An isoleucine sits beside an aspartate on a surface loop of the target, a domain of the human collagen XXI alpha-1 chain. It offers a greasy foothold in a largely polar neighborhood, and three residues of the starting nanobody gathered around it. All structures and binding effects here were predicted by computer, not measured in a laboratory.

Target sequence: GFDILLGLDVNKKVKKRIQLSPKKIKGYEVTSKVDLSELTSNVFPEGLPPSYVFVSTQRFKVKKIWDLWRILTIDGRPQIAVTLNGVDKILLFTTTSVINGSQVVTFANPQVKTLFDEGWHQIRLLVTEQDVTLYIDDQQIENKPLHPVLGILINGQTQIGKYSGKEETVQFDVQKLRIYCDP

Starting nanobody: EVQLVESGGGVVQPGGSLRLSCAASGFTFSSYSLYWYRQAAGIERELIAAIYSTGHTYYVDSVKGRFTISRDNSENTMYLQMNSLRAEDTGLYYCARKIYKYVPGTWETYDVWGQGTLVTVSS

Folding the sequences together gives this model.
Amino acid sequence: GFDILLGLDVNKKVKKRIQLSPKKIKGYEVTSKVDLSELTSNVFPEGLPPSYVFVSTQRFKVKKIWDLWRILTIDGRPQIAVTLNGVDKILLFTTTSVINGSQVVTFANPQVKTLFDEGWHQIRLLVTEQDVTLYIDDQQIENKPLHPVLGILINGQTQIGKYSGKEETVQFDVQKLRIYCDP
Amino acid sequence: EVQLVESGGGVVQPGGSLRLSCAASGFTFSSYSLYWYRQAAGIERELIAAIYSTGHTYYVDSVKGRFTISRDNSENTMYLQMNSLRAEDTGLYYCARKIYKYVPGTWETYDVWGQGTLVTVSS
């Protein structure tokens, strides 16, 4: 799989570490002073396939709306985004669409509220050509259909940990942020 | 209040140079990507250059190698250095801060634009 944290040089940009286990890799404490952005052409030079798996492990105290991961057009429009809405305690997945260029899938199942308890949680999104399935902490939560997707444009930026509609960095902790393109 | 104010436009001969400025206020300048657009008569505004908060830059093919975008975060100002100007570079030049906000079902655009500065390239 592809490690988005390595792709954005998080190990060089984020100095603070969090010990997660005696034998294992530490998480990163991301502060608002860090800018976790990189050109998409450097991170995903071949783009993304229509089917992939997104996996992240994070904890956060943020009560606003923020994008855990996003891929933007040249002028900053989200093409892909995994958005944590702390106001309503829901998860939003944005991807491309032949209809209107983009689509947003809302995961509002009550079990999604668990993500907002300030503890460590794993999010897994299984994205196929026909649907997207949300798993939280290895439990399947919801499956939702997708309209046919377009490929992504790689001439903009890929970012993690940004407030929605803004470019300021969210303060949060992250251990894992990976893409698996091969089933 | 977020404001962007362009300056530096004028009349110049083909092959000449101009430097445009975009003074910004009302937001944390260093945290945002900024953009130059231009509009020729009878044509939609077109993106010509971007400078991201990281310092990475983007140029459309028609200006690549002739235009240089830069920013001075201490002065809250973005610049566009335009060299080797051509008649087709004539137009109104705008700086922009582009924002996409979530609304149910999609992302809507909410952009902040300056008022524009006119560049005329004529012999």
């Amino acid at each position: 799989g592809f490690d988005i944290l390595l792709g954005l040089d998080v190990n060089k940009k984020v100095k603070k570490r969090i010990q997660l286990s005696p034998k294992k890799i530490k998480g990163y404490e991301v502060t608002s002073k860090v800018d976790l952005s990189e050109l998409t052409s450097n991170v995903f030079p071949e783009g993304l396939p229509p089917s992939y798996v997104f996996v992240s492990t994070q904890r956060f105290k943020v009560k606003k709306i923020w994008d855990l991961w996003r891929i933007l057009t040249i002028d900053g429009r989200p093409q892909i985004a995994v958005t944590l809405n702390g106001v309503d305690k829901i998860l939003l997945f944005t991807t491309t669409s032949v209809i209107n260029g983009s689509q947003v899938v809302t995961f509002a199942n009550p079990q999604v509220k668990t993500l907002f308890d300030e503890g460590w949680h794993q999010i897994r999104l299984l994205v196929t050509e026909q649907d997207v399935t949300l798993y939280i902490d290895d439990q399947q939560i919801e499956n939702k259909p997708l309209h046919p997707v377009l490929g992504i444009l790689i001439n903009g930026q890929t970012q993690i940990g940004k407030y929605s509609g803004k470019e300021e960095t969210v303060q949060f902790d992250v251990q894992k942020l990976r893409i698996y393109c091969d089933p | 209040e977020v404001q962007l104010v362009e300056s530096g436009g004028g009349v110049v001969q083909p092959g000449g140079s101009l430097r445009l400025s975009c003074a910004a206020s009302g937001f944390t300048f260093s945290s945002y990507s900024l953009y130059w657009y231009r509009q020729a008569a009878g044509i939609e505004r077109e993106l010509i250059a971007a400078i991201y908060s990281t310092g990475h830059t983007y140029y459309v093919d028609s200006v690549k190698g002739r235009f240089t975008i830069s920013r001075d975060n201490s002065e809250n100002t973005m610049y566009l250095q335009m060299n080797s100007l051509r008649a087709e570079d004539t137009g109104l030049y705008y700086c922009a801060r582009k924002i996409y906000k979530y609304v149910p079902g999609t992302w809507e655009t909410y952009d902040v634009w300056g008022q524009g500065t006119l560049v005329t390239v004529s012999s």

Residues are numbered sequentially along each chain, not by an antibody scheme. Each variant was built from and compared with the reference, the best design so far.

## Histidine at 107

The first variant put histidine in place of Trp107, which lay in the binder's third binding loop, CDR3, against target Pro78 and Thr94 and hydrogen-bonded to the latter. The predicted grip loosened sharply. No reliable binding pose emerged, so it is only a guess that the smaller, more polar ring covered this patch poorly.

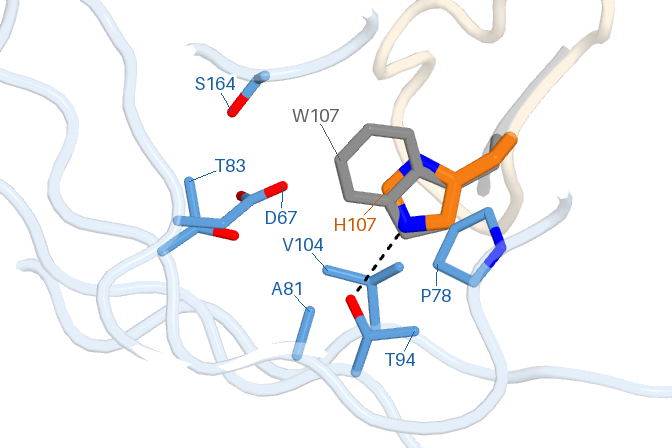
Binder Trp107 (gray) and its histidine replacement (orange), with target residues including Pro78 and Thr94 (blue). Each close-up shows one of several predicted models, with close polar atoms joined by dashes; only those that persist from model to model count as bonds in the text.

## Lysine at 32

Lysine went in place of Tyr32, a CDR1 residue that rested along target Lys166, Glu167 and Glu168 and hydrogen-bonded to Glu168. With this mutation, the nanobody was predicted to bind far more loosely. Its placement became uncertain; perhaps a positive charge near two glutamates could not substitute for a broad ring.

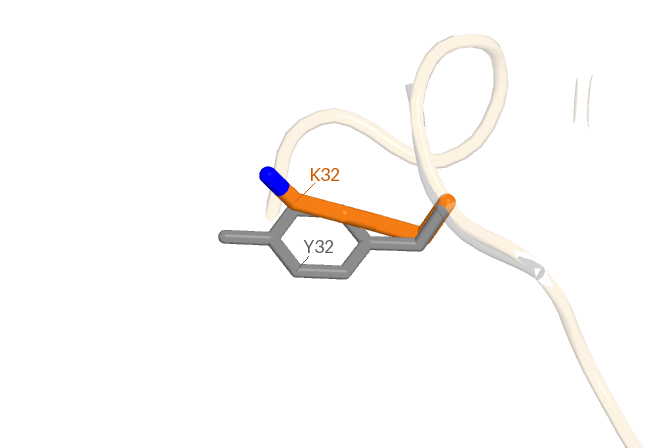
Lysine in place of binder Tyr32, with the old binder overlaid on the new pose and no target residue close enough to draw.

## Tyrosine at 31

Tyrosine took the place of CDR1's Ser31, which only grazed target Glu167 and Glu168. This binder was expected to stick much worse than the reference. The bulky ring may have crowded the target loop, though there was no trustworthy pose to confirm it.

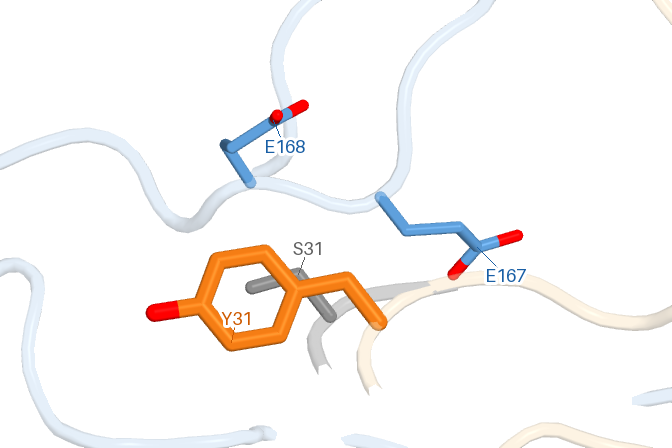
Tyrosine in place of binder Ser31, with target Glu167 and Glu168.

## Tyrosine at 107

The binder was altered with tyrosine in place of Trp107, the partner of target Pro78 and Thr94. Its modelled grip tightened greatly, and this variant became the reference.

Tyr107 kept Pro78 and traded Thr94 for target Arg77. Nearby, binder Tyr100 switched its hydrogen bond from target Asp75 to Asp67, and binder Tyr102 gained contact with target Thr83. Tyrosine may have let CDR3 settle differently while supplying more packing surface than histidine.

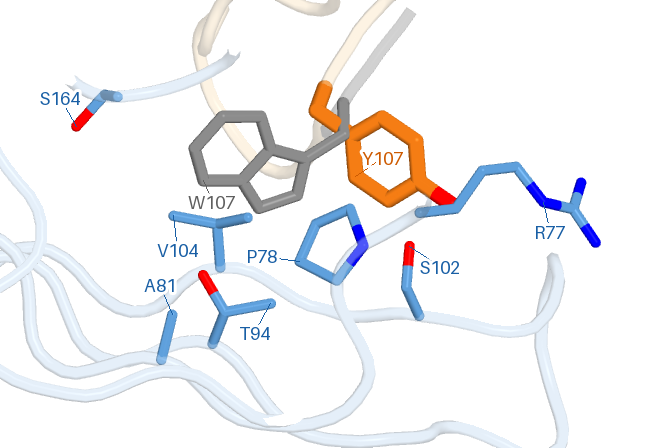
Tyrosine in place of binder Trp107, with target Arg77, Pro78 and Thr94.

## Serine at 35

Next came serine in place of Tyr35, which leaned from CDR1 onto target Asp75. Once it was introduced, computed binding was far weaker. The complex had no dependable arrangement, but serine was probably too short to fill the ring's space.

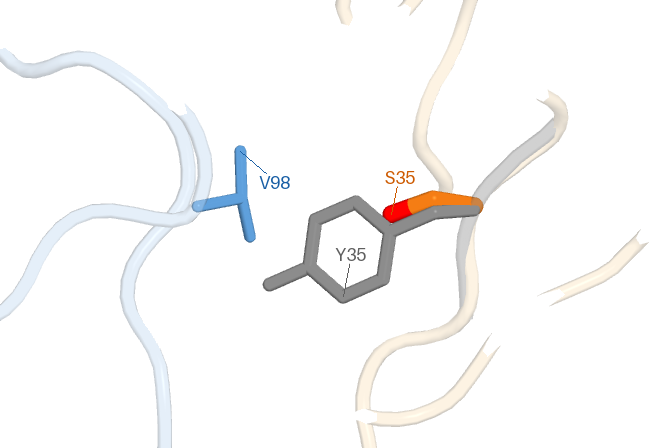
Serine in place of binder Tyr35, with target Val98 and the old binder overlaid on the new pose.

## Tryptophan at 102

This variant carried tryptophan in place of CDR3's Tyr102, which nestled among target Thr83, Leu92, Val104 and Ser164. It was predicted to stick far worse than the reference. No convincing pose was found. Although this partly hydrophobic patch should welcome an aromatic, it may lack room for a double ring.

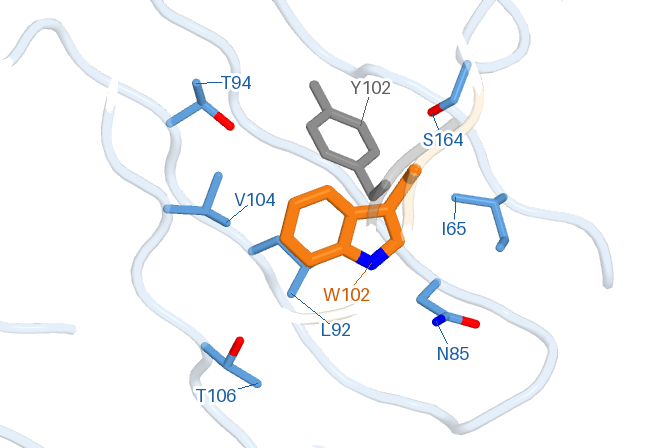
Tryptophan in place of binder Tyr102, with target Leu92, Val104 and Ser164.

## Glutamine at 33

Glutamine was put in place of Ser33, a CDR1 residue hydrogen-bonded to target Gln157 and Glu167. The computed hold slackened greatly. The binder could not be placed with confidence, and a plausible reason is that glutamine was too long for those close-range bonds.

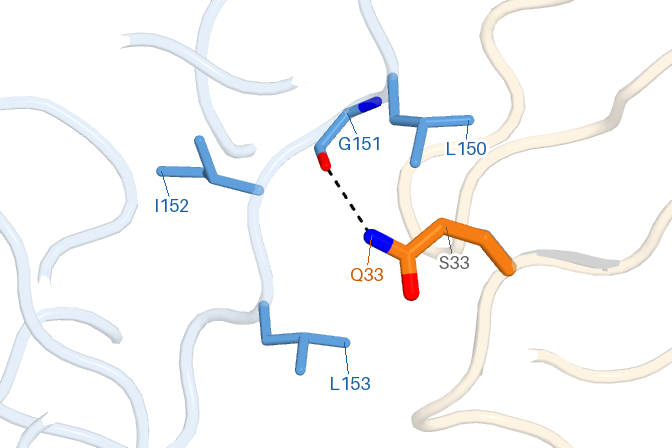
Glutamine in place of binder Ser33, with target Leu150 through Leu153 and the old binder overlaid on the new pose.

## Tyrosine at 54

In CDR2, tyrosine went in place of Thr54, which touched target Ser37. After this change, the nanobody was expected to bind much more loosely.

The new ring met target Asp35, Glu167 and Glu168, and hydrogen-bonded to target Thr169 and the backbone of target Ser32. However, binder Tyr32 lost its packing against both glutamates and its bond to Glu168. The new contacts apparently displaced more valuable ones.

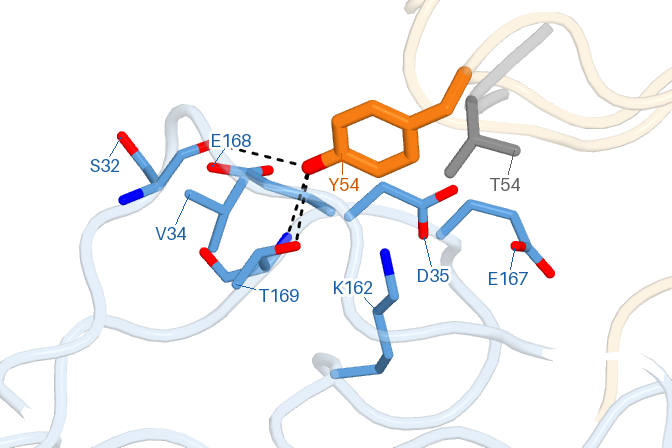
Tyrosine in place of binder Thr54, with target Asp35, Glu167, Glu168 and Thr169 and the old binder overlaid on the new pose.

## Alanine at 54

Alanine in place of binder Thr54 changed the same contact with target Ser37. This binder was predicted to stick better than the reference, and took over that role.

Alanine still touched Ser37. Binder His56 gained a hydrogen bond to target Glu38, and binder Lys98 exchanged packing on target Asp75 for a bond to its backbone, although binder Tyr100 lost its bond to target Asp67. Given the tyrosine result, a small side chain probably helped CDR2 seat itself.

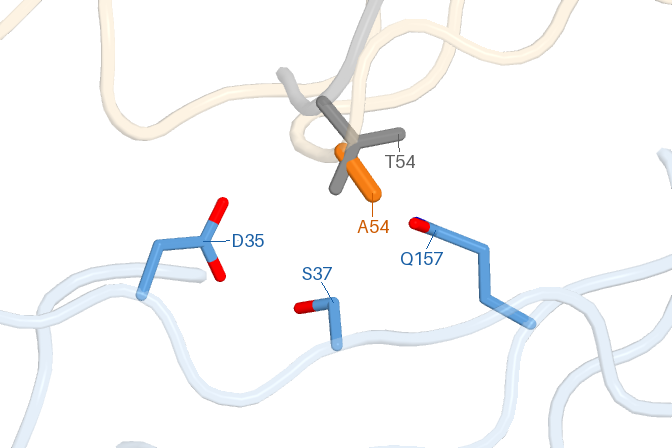
Alanine in place of binder Thr54, with target Asp35, Ser37 and Gln157.

## Methionine at 52

The binder received methionine in place of Tyr52, whose CDR2 ring lay against target Leu39 and Gln157 and hydrogen-bonded to the backbone of Ile74, the target's loop isoleucine. Its predicted grip became far weaker.

Of these partners, methionine kept only Gln157, and binder Tyr32 again slipped from the glutamates. A flexible chain without a hydroxyl seemingly could not brace the interface as tyrosine had.

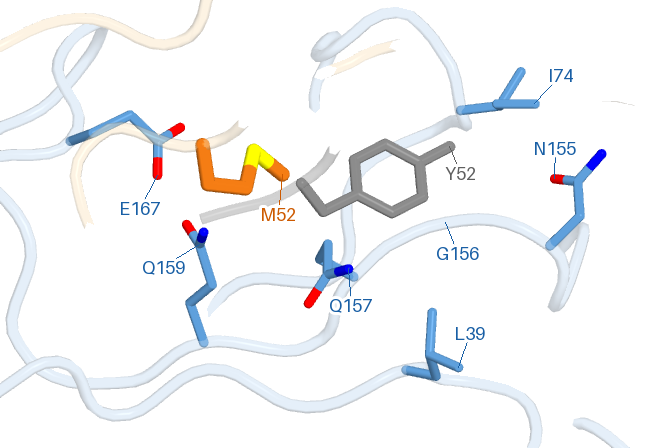
Methionine in place of binder Tyr52, with target Leu39, Ile74 and Gln157.

## Glutamine at 35

Glutamine stood in place of binder Tyr35, the ring against target Asp75. With it installed, modelled binding was much looser.

Glutamine hardly reached Asp75, and despite new contacts elsewhere, binder Tyr32 lost its packing on the glutamates. Since serine also fared badly, this position likely needed the ring's bulk more than a polar group.

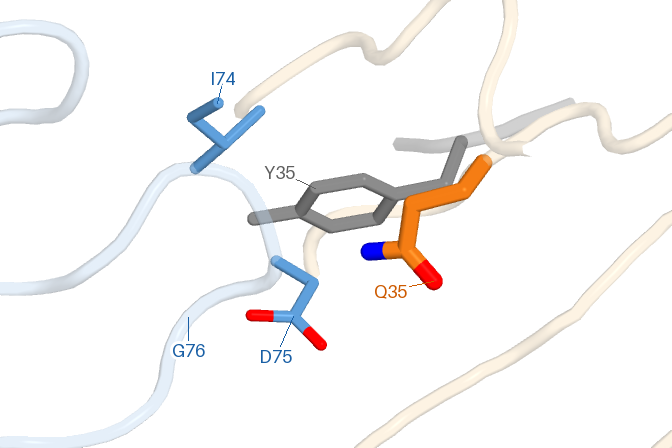
Glutamine in place of binder Tyr35, with target Ile74, Asp75 and Gly76.

## Glutamate at 99

Glutamate took the place of Ile99, a CDR3 residue resting on target Lys166. The variant was expected to stick slightly better, and became the reference.

Glu99 kept that contact, and binder Tyr100 regained its hydrogen bond to target Asp67. A negative charge near lysine may have helped, though no salt bridge was seen.

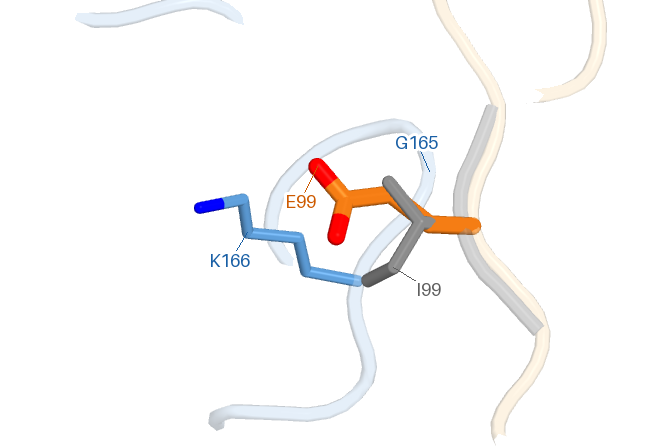
Glutamate in place of binder Ile99, with target Gly165 and Lys166.

## Aspartate at 32

This mutation put aspartate in place of binder Tyr32, which spanned target Lys166 to Glu168 and hydrogen-bonded to Glu168 and the Glu167 backbone. The computed grip loosened.

Asp32 touched only Glu167, bringing two negative charges together, and binder Ser33 lost hydrogen bonds. Repulsion probably contributed, but the setback with lysine suggests that losing tyrosine mattered whatever the charge.

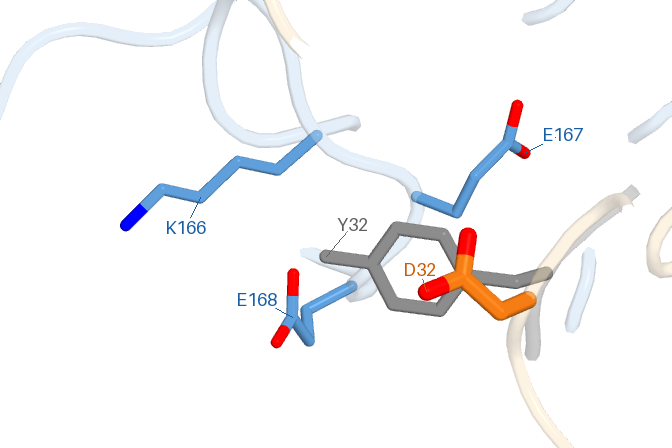
Aspartate in place of binder Tyr32, with target Lys166, Glu167 and Glu168.

## Valine at 58

Valine went in place of CDR2's Tyr58, which sat against target Ile74. After the swap, the nanobody was predicted to bind about as before, and the reference stayed unchanged. Valine still touched Ile74, suggesting that a modest hydrophobic side chain sufficed.

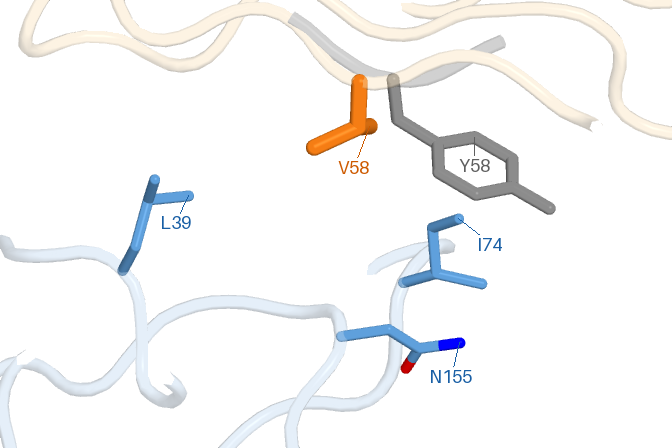
Valine in place of binder Tyr58, with target Leu39, Ile74 and Asn155.

## What the target wants

The best design combined tyrosine in place of Trp107, alanine in place of Thr54 and glutamate in place of Ile99. Its predicted binding was far better than the starting nanobody's, with a confidently modelled interface.

Final nanobody: EVQLVESGGGVVQPGGSLRLSCAASGFTFSSYSLYWYRQAAGIERELIAAIYSAGHTYYVDSVKGRFTISRDNSENTMYLQMNSLRAEDTGLYYCARKEYKYVPGTYETYDVWGQGTLVTVSS

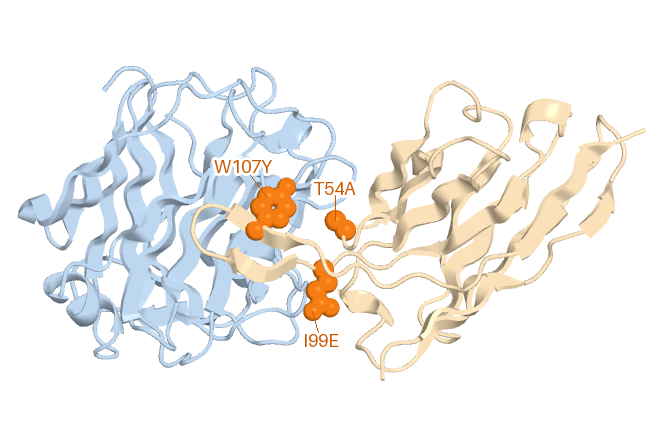
The final complex, with the target pale blue, the binder pale orange, and binder Ala54, Glu99 and Tyr107 as orange spheres.

The predictions favor an interface carried by binder tyrosines: Tyr32 along target Lys166 to Glu168, Tyr35 on Asp75, Tyr52 between Leu39 and Gln157, Tyr102 against Leu92 and Val104, and Tyr107 on Arg77 and Pro78. Around them, they favor small binder residues, with serine at 31 and 33 and alanine at 54. Glutamate at 99 is mildly preferred beside target Lys166, while either tyrosine or valine at 58 can cover target Ile74.

The changes to avoid in the binder are extra bulk at the small positions, tryptophan at 102, tryptophan or histidine at 107, either charge at 32, and loss of the ring at 35 or 52.